# An antibody Fv against a bacterial fructose-6-phosphate aldolase

We began with an antibody Fv lying across a patch of helices and loops on a bacterial fructose-6-phosphate aldolase of the TalC/MipB family. The target sequence may represent just one domain of that protein.

Target: MHTLASQGIKTNVTLIFSVAQGLMAAKSGATYISPFVGQLDDGGNEGLKLIRDLRTVMDNYGFSTEIIASSLRTIKDVEEVAIASSHIAAIPEALIPSLWEHALTTEGIAQYTRDWGNMNGPT

Starting design: VH: QVQLQQPGSELVRPGASVKLSCKASGYDFKLSYTHWVKQRPGQGLEWIGNIFPYDRSTNYNEKFKRKATLTVDTSSNTAYMELSSLTSEDSAVYFCTVYGLSYWGQGTSVTVSS VL: DVVMTQTPLSLPVSLGDQASISCRSSQSVESDYGINYLHWYLQKPGQSPKLLIYKADYLDSGVPDRFSGSGSGTDFTLKISRVEAEDLGVYFCSQSFNGSFTFGGGTKLEIK

Here is the predicted structure of the unmutated complex.
Amino acid sequence: MHTLASQGIKTNVTLIFSVAQGLMAAKSGATYISPFVGQLDDGGNEGLKLIRDLRTVMDNYGFSTEIIASSLRTIKDVEEVAIASSHIAAIPEALIPSLWEHALTTEGIAQYTRDWGNMNGPT
Amino acid sequence: QVQLQQPGSELVRPGASVKLSCKASGYDFKLSYTHWVKQRPGQGLEWIGNIFPYDRSTNYNEKFKRKATLTVDTSSNTAYMELSSLTSEDSAVYFCTVYGLSYWGQGTSVTVSS
Amino acid sequence: DVVMTQTPLSLPVSLGDQASISCRSSQSVESDYGINYLHWYLQKPGQSPKLLIYKADYLDSGVPDRFSGSGSGTDFTLKISRVEAEDLGVYFCSQSFNGSFTFGGGTKLEIK
């Protein structure tokens, strides 16, 4: 990870399920980390808490690593991860029409989400 | 089309063990928790535990930690639960379920008979 | 452990009636972000449970809009505006907060 970042290569460390995993990826120079909210919720592990805790760690350490909240299932999930201060939300294509009908304050998230929605595997 | 296939019934002797299967299809088995739930007639539903096949991590209801062992075979997309030291209290229907208990197998009826 | 208590245990109705089922948890199942990890299931005889409502008030796909959920924290309600024959069975609430899963004891919705 450090070697790729030192060469200016942007990286996304996916399948983040814990603060420790996110911290290790950020210390290794990851450009993005992708926590999987839906899978955490399915296991009873509150995915929004991970988003908030990762953001706190990124801010406390001054990392430039950005959080891509992934495995979102509903419009409410998209709004909740934005409130929890995720930098980016990966929105499944099926949700995009419904998102367009909501407040414009989520427009910036939708822009990044369309770019990432096509590249994410487990959604 | 999430599908979870479980055998219909198992007849076992007291004191023995049984290994129940749950064959999955139609979703990403490796990146989904598989949960197991017990239902005795008239007793409601009890969560036994779960397993995450990606890293094989498990969480157990304390009541079942000494009764149930959860494993997976990712090559066949099959989850297993082994129940040990069977007694009449273990006679029940056992469900596997995924996606935060959204999709359920049909259940395996285990009968512990002397 | 989070204990889930349902009332009533049995709810006799006539078809077309409104039905209301209560679920109370021994601890809050509401996150710091206002998300209630409380879910409702219907189990018909000889069948596995079917999810009806998740996170207190979201209908699962394909569930008729005569079903609704409400409540927060420790106190939750499932309502059926006009009971149909296909709605008969046992209703369970469940919670999925903090890595544990527990179920209410069930409410049997049956014909008077």

Every structure and binding outcome here was computed, and none was measured in an experiment. Antibody residues carry H: for the heavy chain or L: for the light chain, and residues without a prefix belong to the target. Numbering runs sequentially along each chain and follows no antibody scheme.

At one end of the interface, H:Leu31 and H:Tyr54 lay against Leu15, and H:Phe52 against Phe17. In the middle, H:Tyr33 and L:Phe101 covered the stretch from Asp42 to Gly44, with hydrogen bonds from H:His35, H:Gly100 and L:Gly99. At the other end, the light chain met a more charged surface. There L:Tyr33 rested on Leu48, Lys49 and Arg52, and L:Lys55 formed salt bridges with Asp41 and Asp77.

A script chose the mutations. Each step was compared with the baseline, meaning the best design up to that point.

## Around Leu15 and Phe17

The first step, H:L31H/L:S31Y, left predicted binding about where it was. The histidine touched Leu15 as the leucine had, although H:Tyr54 lost its contact there. On the light chain, the serine's hydrogen bond to Glu46 gave way to a tyrosine that lay on Leu48 and Lys49 and hydrogen-bonded to Arg52. L:Asp32 also gained a salt bridge with Arg52. The gains and losses may have cancelled, and the starting design remained the baseline.

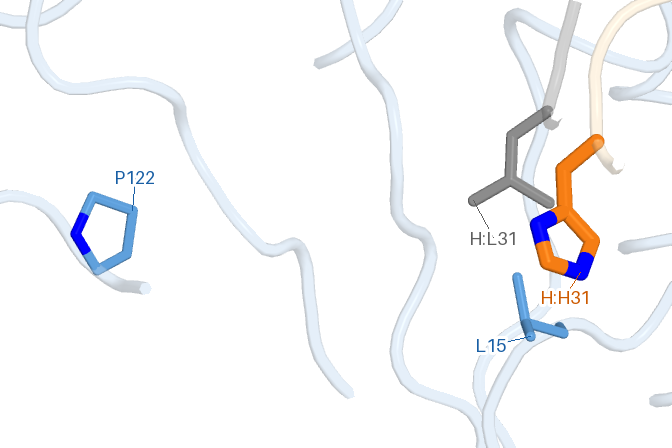
H:L31H beside target Leu15 and Pro122, with the old side chain in gray, the new one in orange and target residues in blue. Throughout, dashed lines are the polar contacts of just the one model drawn; only those that persist from model to model count as bonds in the text.

With H:F52D, the design was predicted to bind more weakly. The phenylalanine had sat against Phe17, but the aspartate variant could not be placed on the target with confidence, so its contacts are uncertain. A small, charged side chain is probably a poor substitute for one ring meeting another. The mutation was dropped.

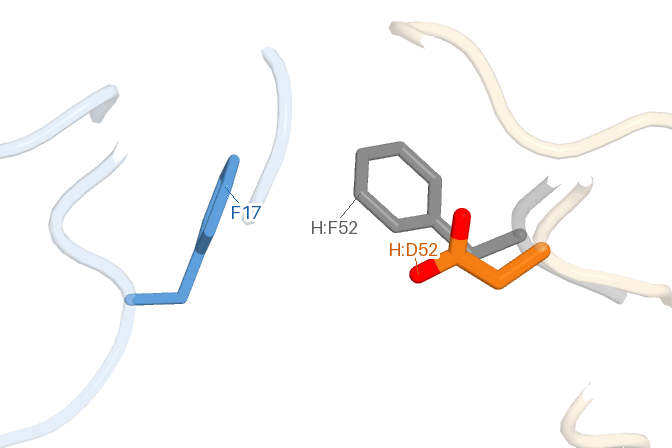
H:F52D with target Phe17.

H:D55L/L:Y58V brought a predicted gain. H:Asp55 had made no stable contact, whereas the leucine reached Phe17, as did the neighboring H:Tyr54. On the light chain, the valine gave up the tyrosine's hydrogen bond to Lys76 but nestled against both Thr74 and Lys76, and L:Asp57 formed a salt bridge with that lysine. Either the extra nonpolar cover on Phe17 or the rearrangement around Lys76 could have been responsible. Both mutations entered the baseline.

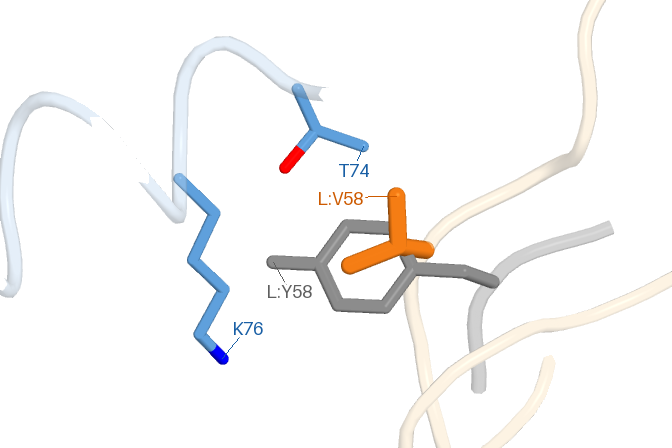
L:Y58V with target Thr74 and Lys76.

## Near Arg52 and Arg73

Next came L:Y33R/L:S96R, and a large predicted loss. The tyrosine had spread across Leu48, Lys49 and Arg52. The arginine kept only the Arg52 contact, bringing two positive charges together, while L:Asp32 came close to the similarly charged Glu46. L:Arg96 merely grazed the target, much like the serine before it. Lost packing and repulsion are plausible causes, though this step could not separate the two mutations. Neither was kept.

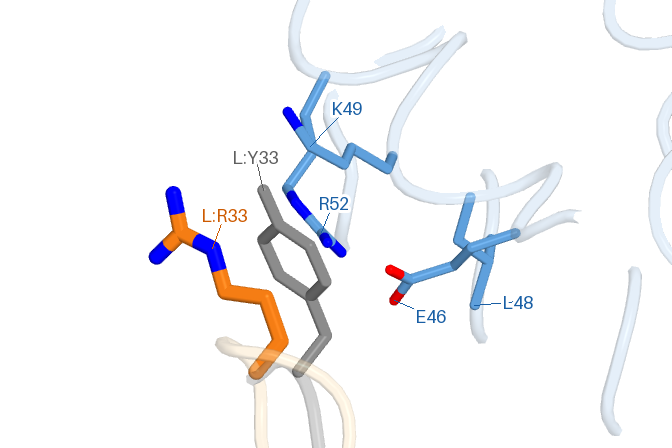
L:Y33R with target Glu46, Leu48, Lys49 and Arg52.

H:Y99R/L:S31R made no clear difference to predicted binding. H:Tyr99 had only brushed Asp42 and Arg73, and its replacement leaned on Arg73, perhaps paying for the closer contact with charge repulsion. L:Arg31 rested against Glu46, where the serine had made a hydrogen bond, but no salt bridge appeared. The baseline stood.

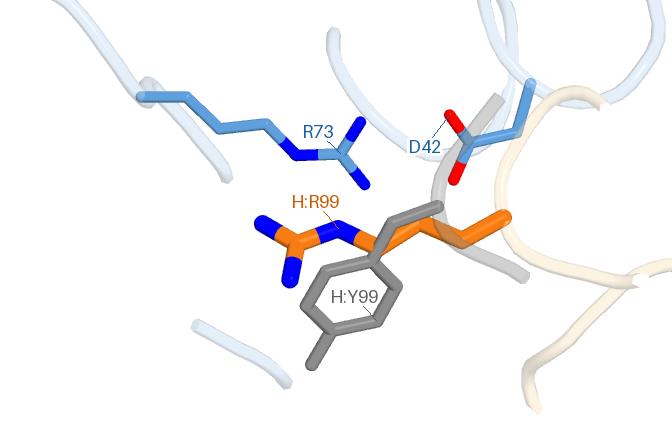
H:Y99R with target Asp42 and Arg73.

The triple mutant H:Y99N/L:Y33A/L:Y37H was predicted to bind more weakly. The asparagine gained contact with Asp42, but the alanine touched Glu80 in place of the tyrosine's broad footing on Leu48, Lys49 and Arg52. L:His37 lost the Glu46 packing that L:Tyr37 had provided, and the salt bridge from L:Asp57 to Lys76 disappeared too. Shrinking these light-chain side chains probably left the surface less well covered. All three mutations were set aside.

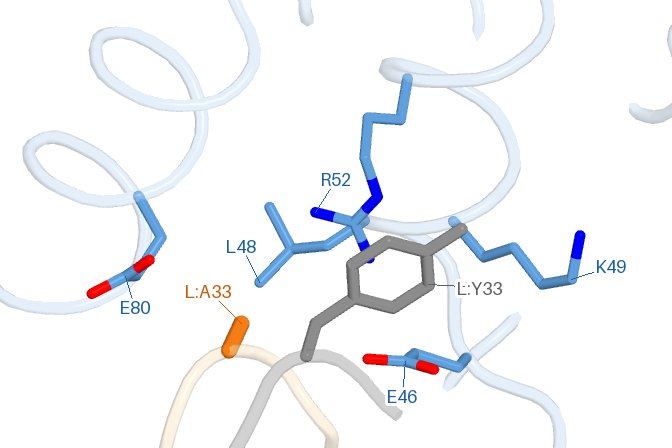
L:Y33A with target Glu46, Leu48, Lys49, Arg52 and Glu80.

## The Gln39 to Gly44 stretch and its flanks

For H:Y33F/L:S96T, the result was a large predicted loss. Chemically, these were modest changes. The phenylalanine still covered Asp42 and Gly43, and the threonine, like the serine, hardly reached Gly44. Elsewhere some contacts formed while others went, including H:Phe52 with Gln39, H:Tyr54 with Phe17 and L:Phe101 with Gly44. The missing hydroxyl or the added methyl may have disturbed the fit, but the contacts do not explain so large an effect. The baseline was unchanged.

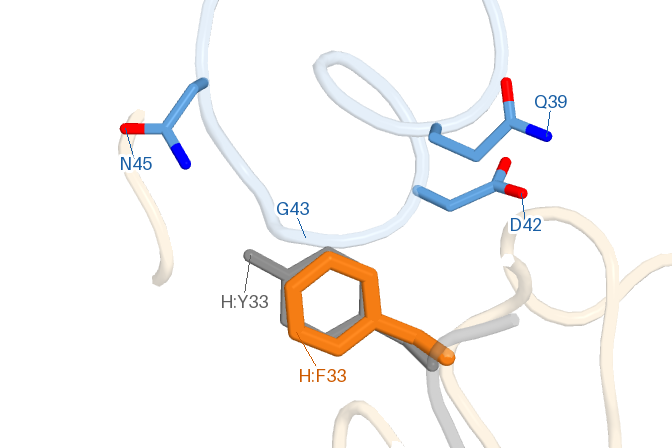
H:Y33F with target Gln39, Asp42, Gly43 and Asn45.

H:Y54D/L:S96F gave a predicted loss. In the baseline, H:Tyr54 lay against both Leu15 and Phe17, while the aspartate only skimmed Leu15. The phenylalanine at L:96 added little contact despite its size. Replacing a ring with a charge beside two nonpolar residues is a likely cause, though the light-chain mutation may have contributed. This pair was discarded.

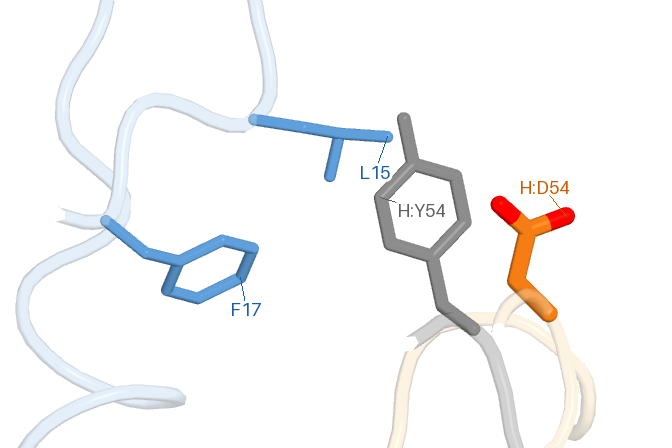
H:Y54D with target Leu15 and Phe17.

After L:Y54F/L:K55Y/L:G99D, the design was predicted to bind much more weakly. L:Lys55 had paired with both Asp41 and Asp77, and the tyrosine offered only a hydrogen bond to Asp41. L:Phe54 gained contact with Thr74, and L:Asp99 preserved the backbone hydrogen bond to Gly44. Removing a positive charge and adding a negative one near this acidic stretch would be expected to hurt, although no single mutation can be blamed. None went forward.

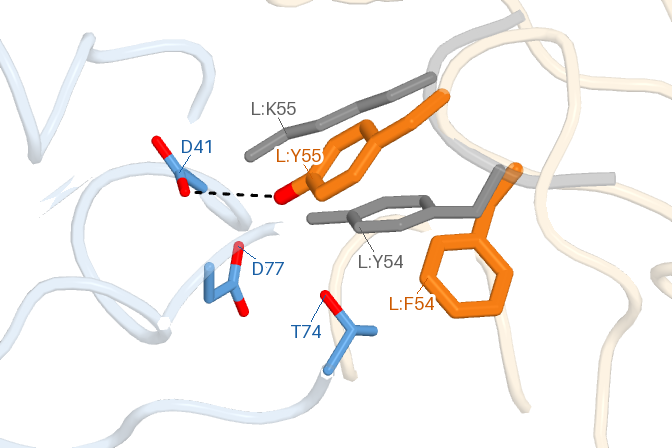
L:K55Y and L:Y54F with target Asp41, Thr74 and Asp77.

## L:33 and the heavy-chain loops

On its own, L:Y33K produced a large predicted loss. Like the arginine earlier, the lysine gave up Leu48 and Lys49 and placed a positive charge beside Arg52. The whole Fv also shifted on the target. Since alanine here had also been part of a predicted loss, the position seems to need the tyrosine's broad, uncharged surface, with positive charge a further liability. The tyrosine stayed.

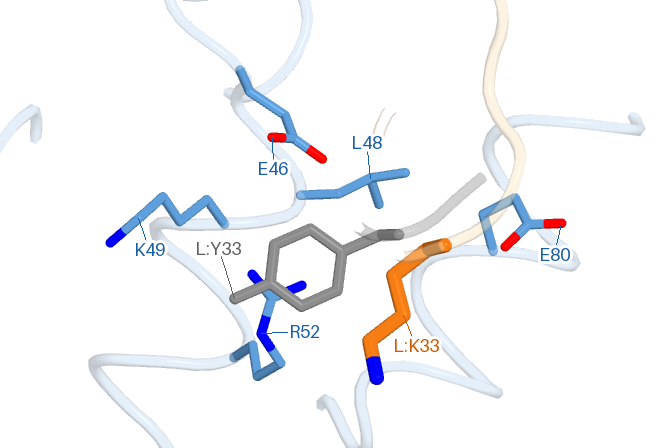
L:Y33K with target Glu46, Leu48, Lys49, Arg52 and Glu80.

With H:L31I, the design was predicted to bind more tightly. The isoleucine retained the leucine's contact with Leu15 and its backbone hydrogen bond to Gln39, and it also reached Phe36. H:Tyr33 settled against Gln39, while L:Phe101 lost touch with Gly44. Leucine and isoleucine are isomers, so the benefit probably came from shape, with branching nearer the backbone suiting this nonpolar spot. This became the baseline.

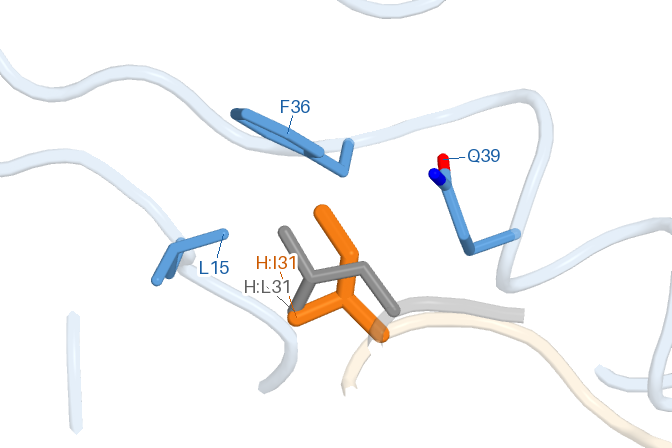
H:L31I with target Leu15, Phe36 and Gln39.

H:F52Y led to a large predicted loss. The ring stayed on Phe17 but left Gln39. Its neighbors were disturbed as well: H:Tyr54 came off Phe17, and H:Tyr33 lost both its Gln39 contact and a hydrogen bond to Asn45. The only chemical difference was a hydroxyl, which suggests that this site had little tolerance for a polar group or extra length. The phenylalanine was retained.

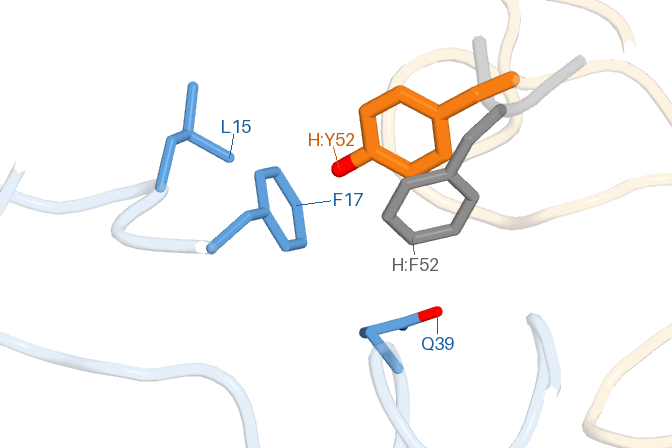
H:F52Y with target Leu15, Phe17 and Gln39.

The combination H:S32N/H:T58I/L:Y54T yielded a predicted gain. H:Ser32 had made no lasting contact, but the longer asparagine hydrogen-bonded to Gln39, and amides pair well because each can both donate and accept. H:58 made no stable contact before or after, and L:54 remained at the fringe. H:Tyr33 lost its hydrogen bond to Asn45. The new bond to Gln39 is the most visible explanation, but it was never tested alone. All three mutations joined the baseline.

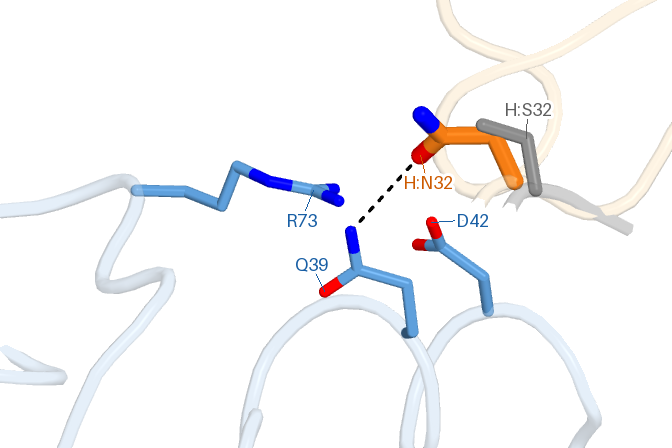
H:S32N with target Gln39, Asp42 and Arg73.

H:F52L/H:G100Y was predicted to bind more weakly. The leucine held neither Phe17 nor Gln39, so nonpolar character alone appeared insufficient at H:52. The tyrosine kept the glycine's hydrogen bond to Asp42 and added packing against Asp41 and Asp42. H:Asn50 gained a bond to the Asp42 backbone, but H:His35 lost its own, and L:Asn98 and L:Phe101 let go of Gly44 and Gly43 respectively. The new bulk may have crowded the center of the interface. Neither mutation was adopted.

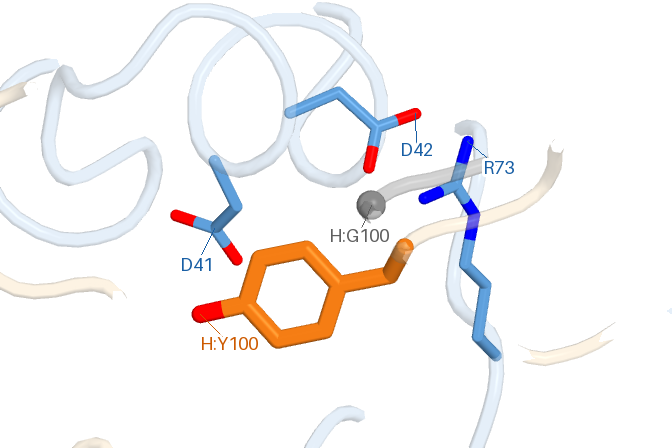
H:G100Y with target Asp41, Asp42 and Arg73.

## The design as a whole

The best design carried H:L31I/H:S32N/H:D55L/H:T58I/L:Y54T/L:Y58V. It was predicted to bind much more tightly than the starting Fv, and its interface was modelled with confidence.

Final design: VH: QVQLQQPGSELVRPGASVKLSCKASGYDFKINYTHWVKQRPGQGLEWIGNIFPYLRSINYNEKFKRKATLTVDTSSNTAYMELSSLTSEDSAVYFCTVYGLSYWGQGTSVTVSS VL: DVVMTQTPLSLPVSLGDQASISCRSSQSVESDYGINYLHWYLQKPGQSPKLLITKADVLDSGVPDRFSGSGSGTDFTLKISRVEAEDLGVYFCSQSFNGSFTFGGGTKLEIK

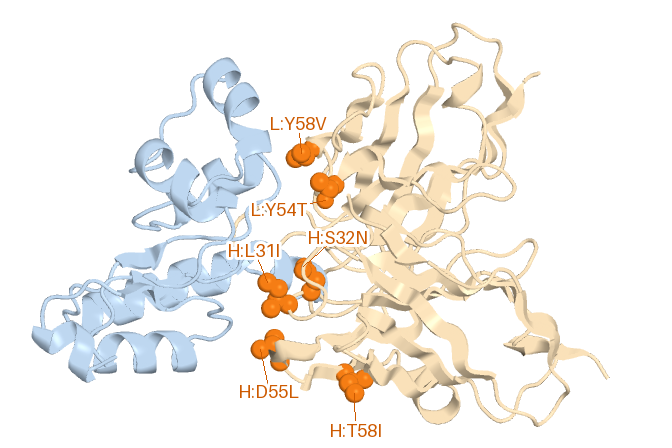
The whole final complex, with the target in pale blue, the binder in pale orange and side chains that differ from the start as orange spheres.

## What this target wants from a binder

Around Leu15 and Phe17, the predictions favored well-fitted hydrophobic side chains. The clearest single-mutation evidence was for isoleucine at H:31 and phenylalanine at H:52, supported in combinations by tyrosine at H:54 and leucine at H:55. The nearby Gln39 offered a hydrogen bond to asparagine at H:32.

In the center, the favored design kept H:Tyr33 and L:Phe101 against the target's Asp42 and Gly43 segment. It also kept hydrogen bonds from H:His35 and H:Gly100 to Asp42, and from the backbone of L:Asn98 and L:Gly99 to Gly44.

On the light-chain side, the predictions favored tyrosine at L:33 against Lys49 and Arg52, along with matched charges: L:Lys55 facing Asp41 and Asp77, and L:Asp57 facing Lys76. A compact valine at L:58 fitted against Thr74 and Lys76.

They argued against positive charge beside Arg52, aspartate against Leu15 or Phe17, and even an added hydroxyl at H:52. Larger residues at L:96 or H:100 and the loss of L:Lys55 also accompanied predicted losses, but always alongside other mutations, so those warnings are less certain.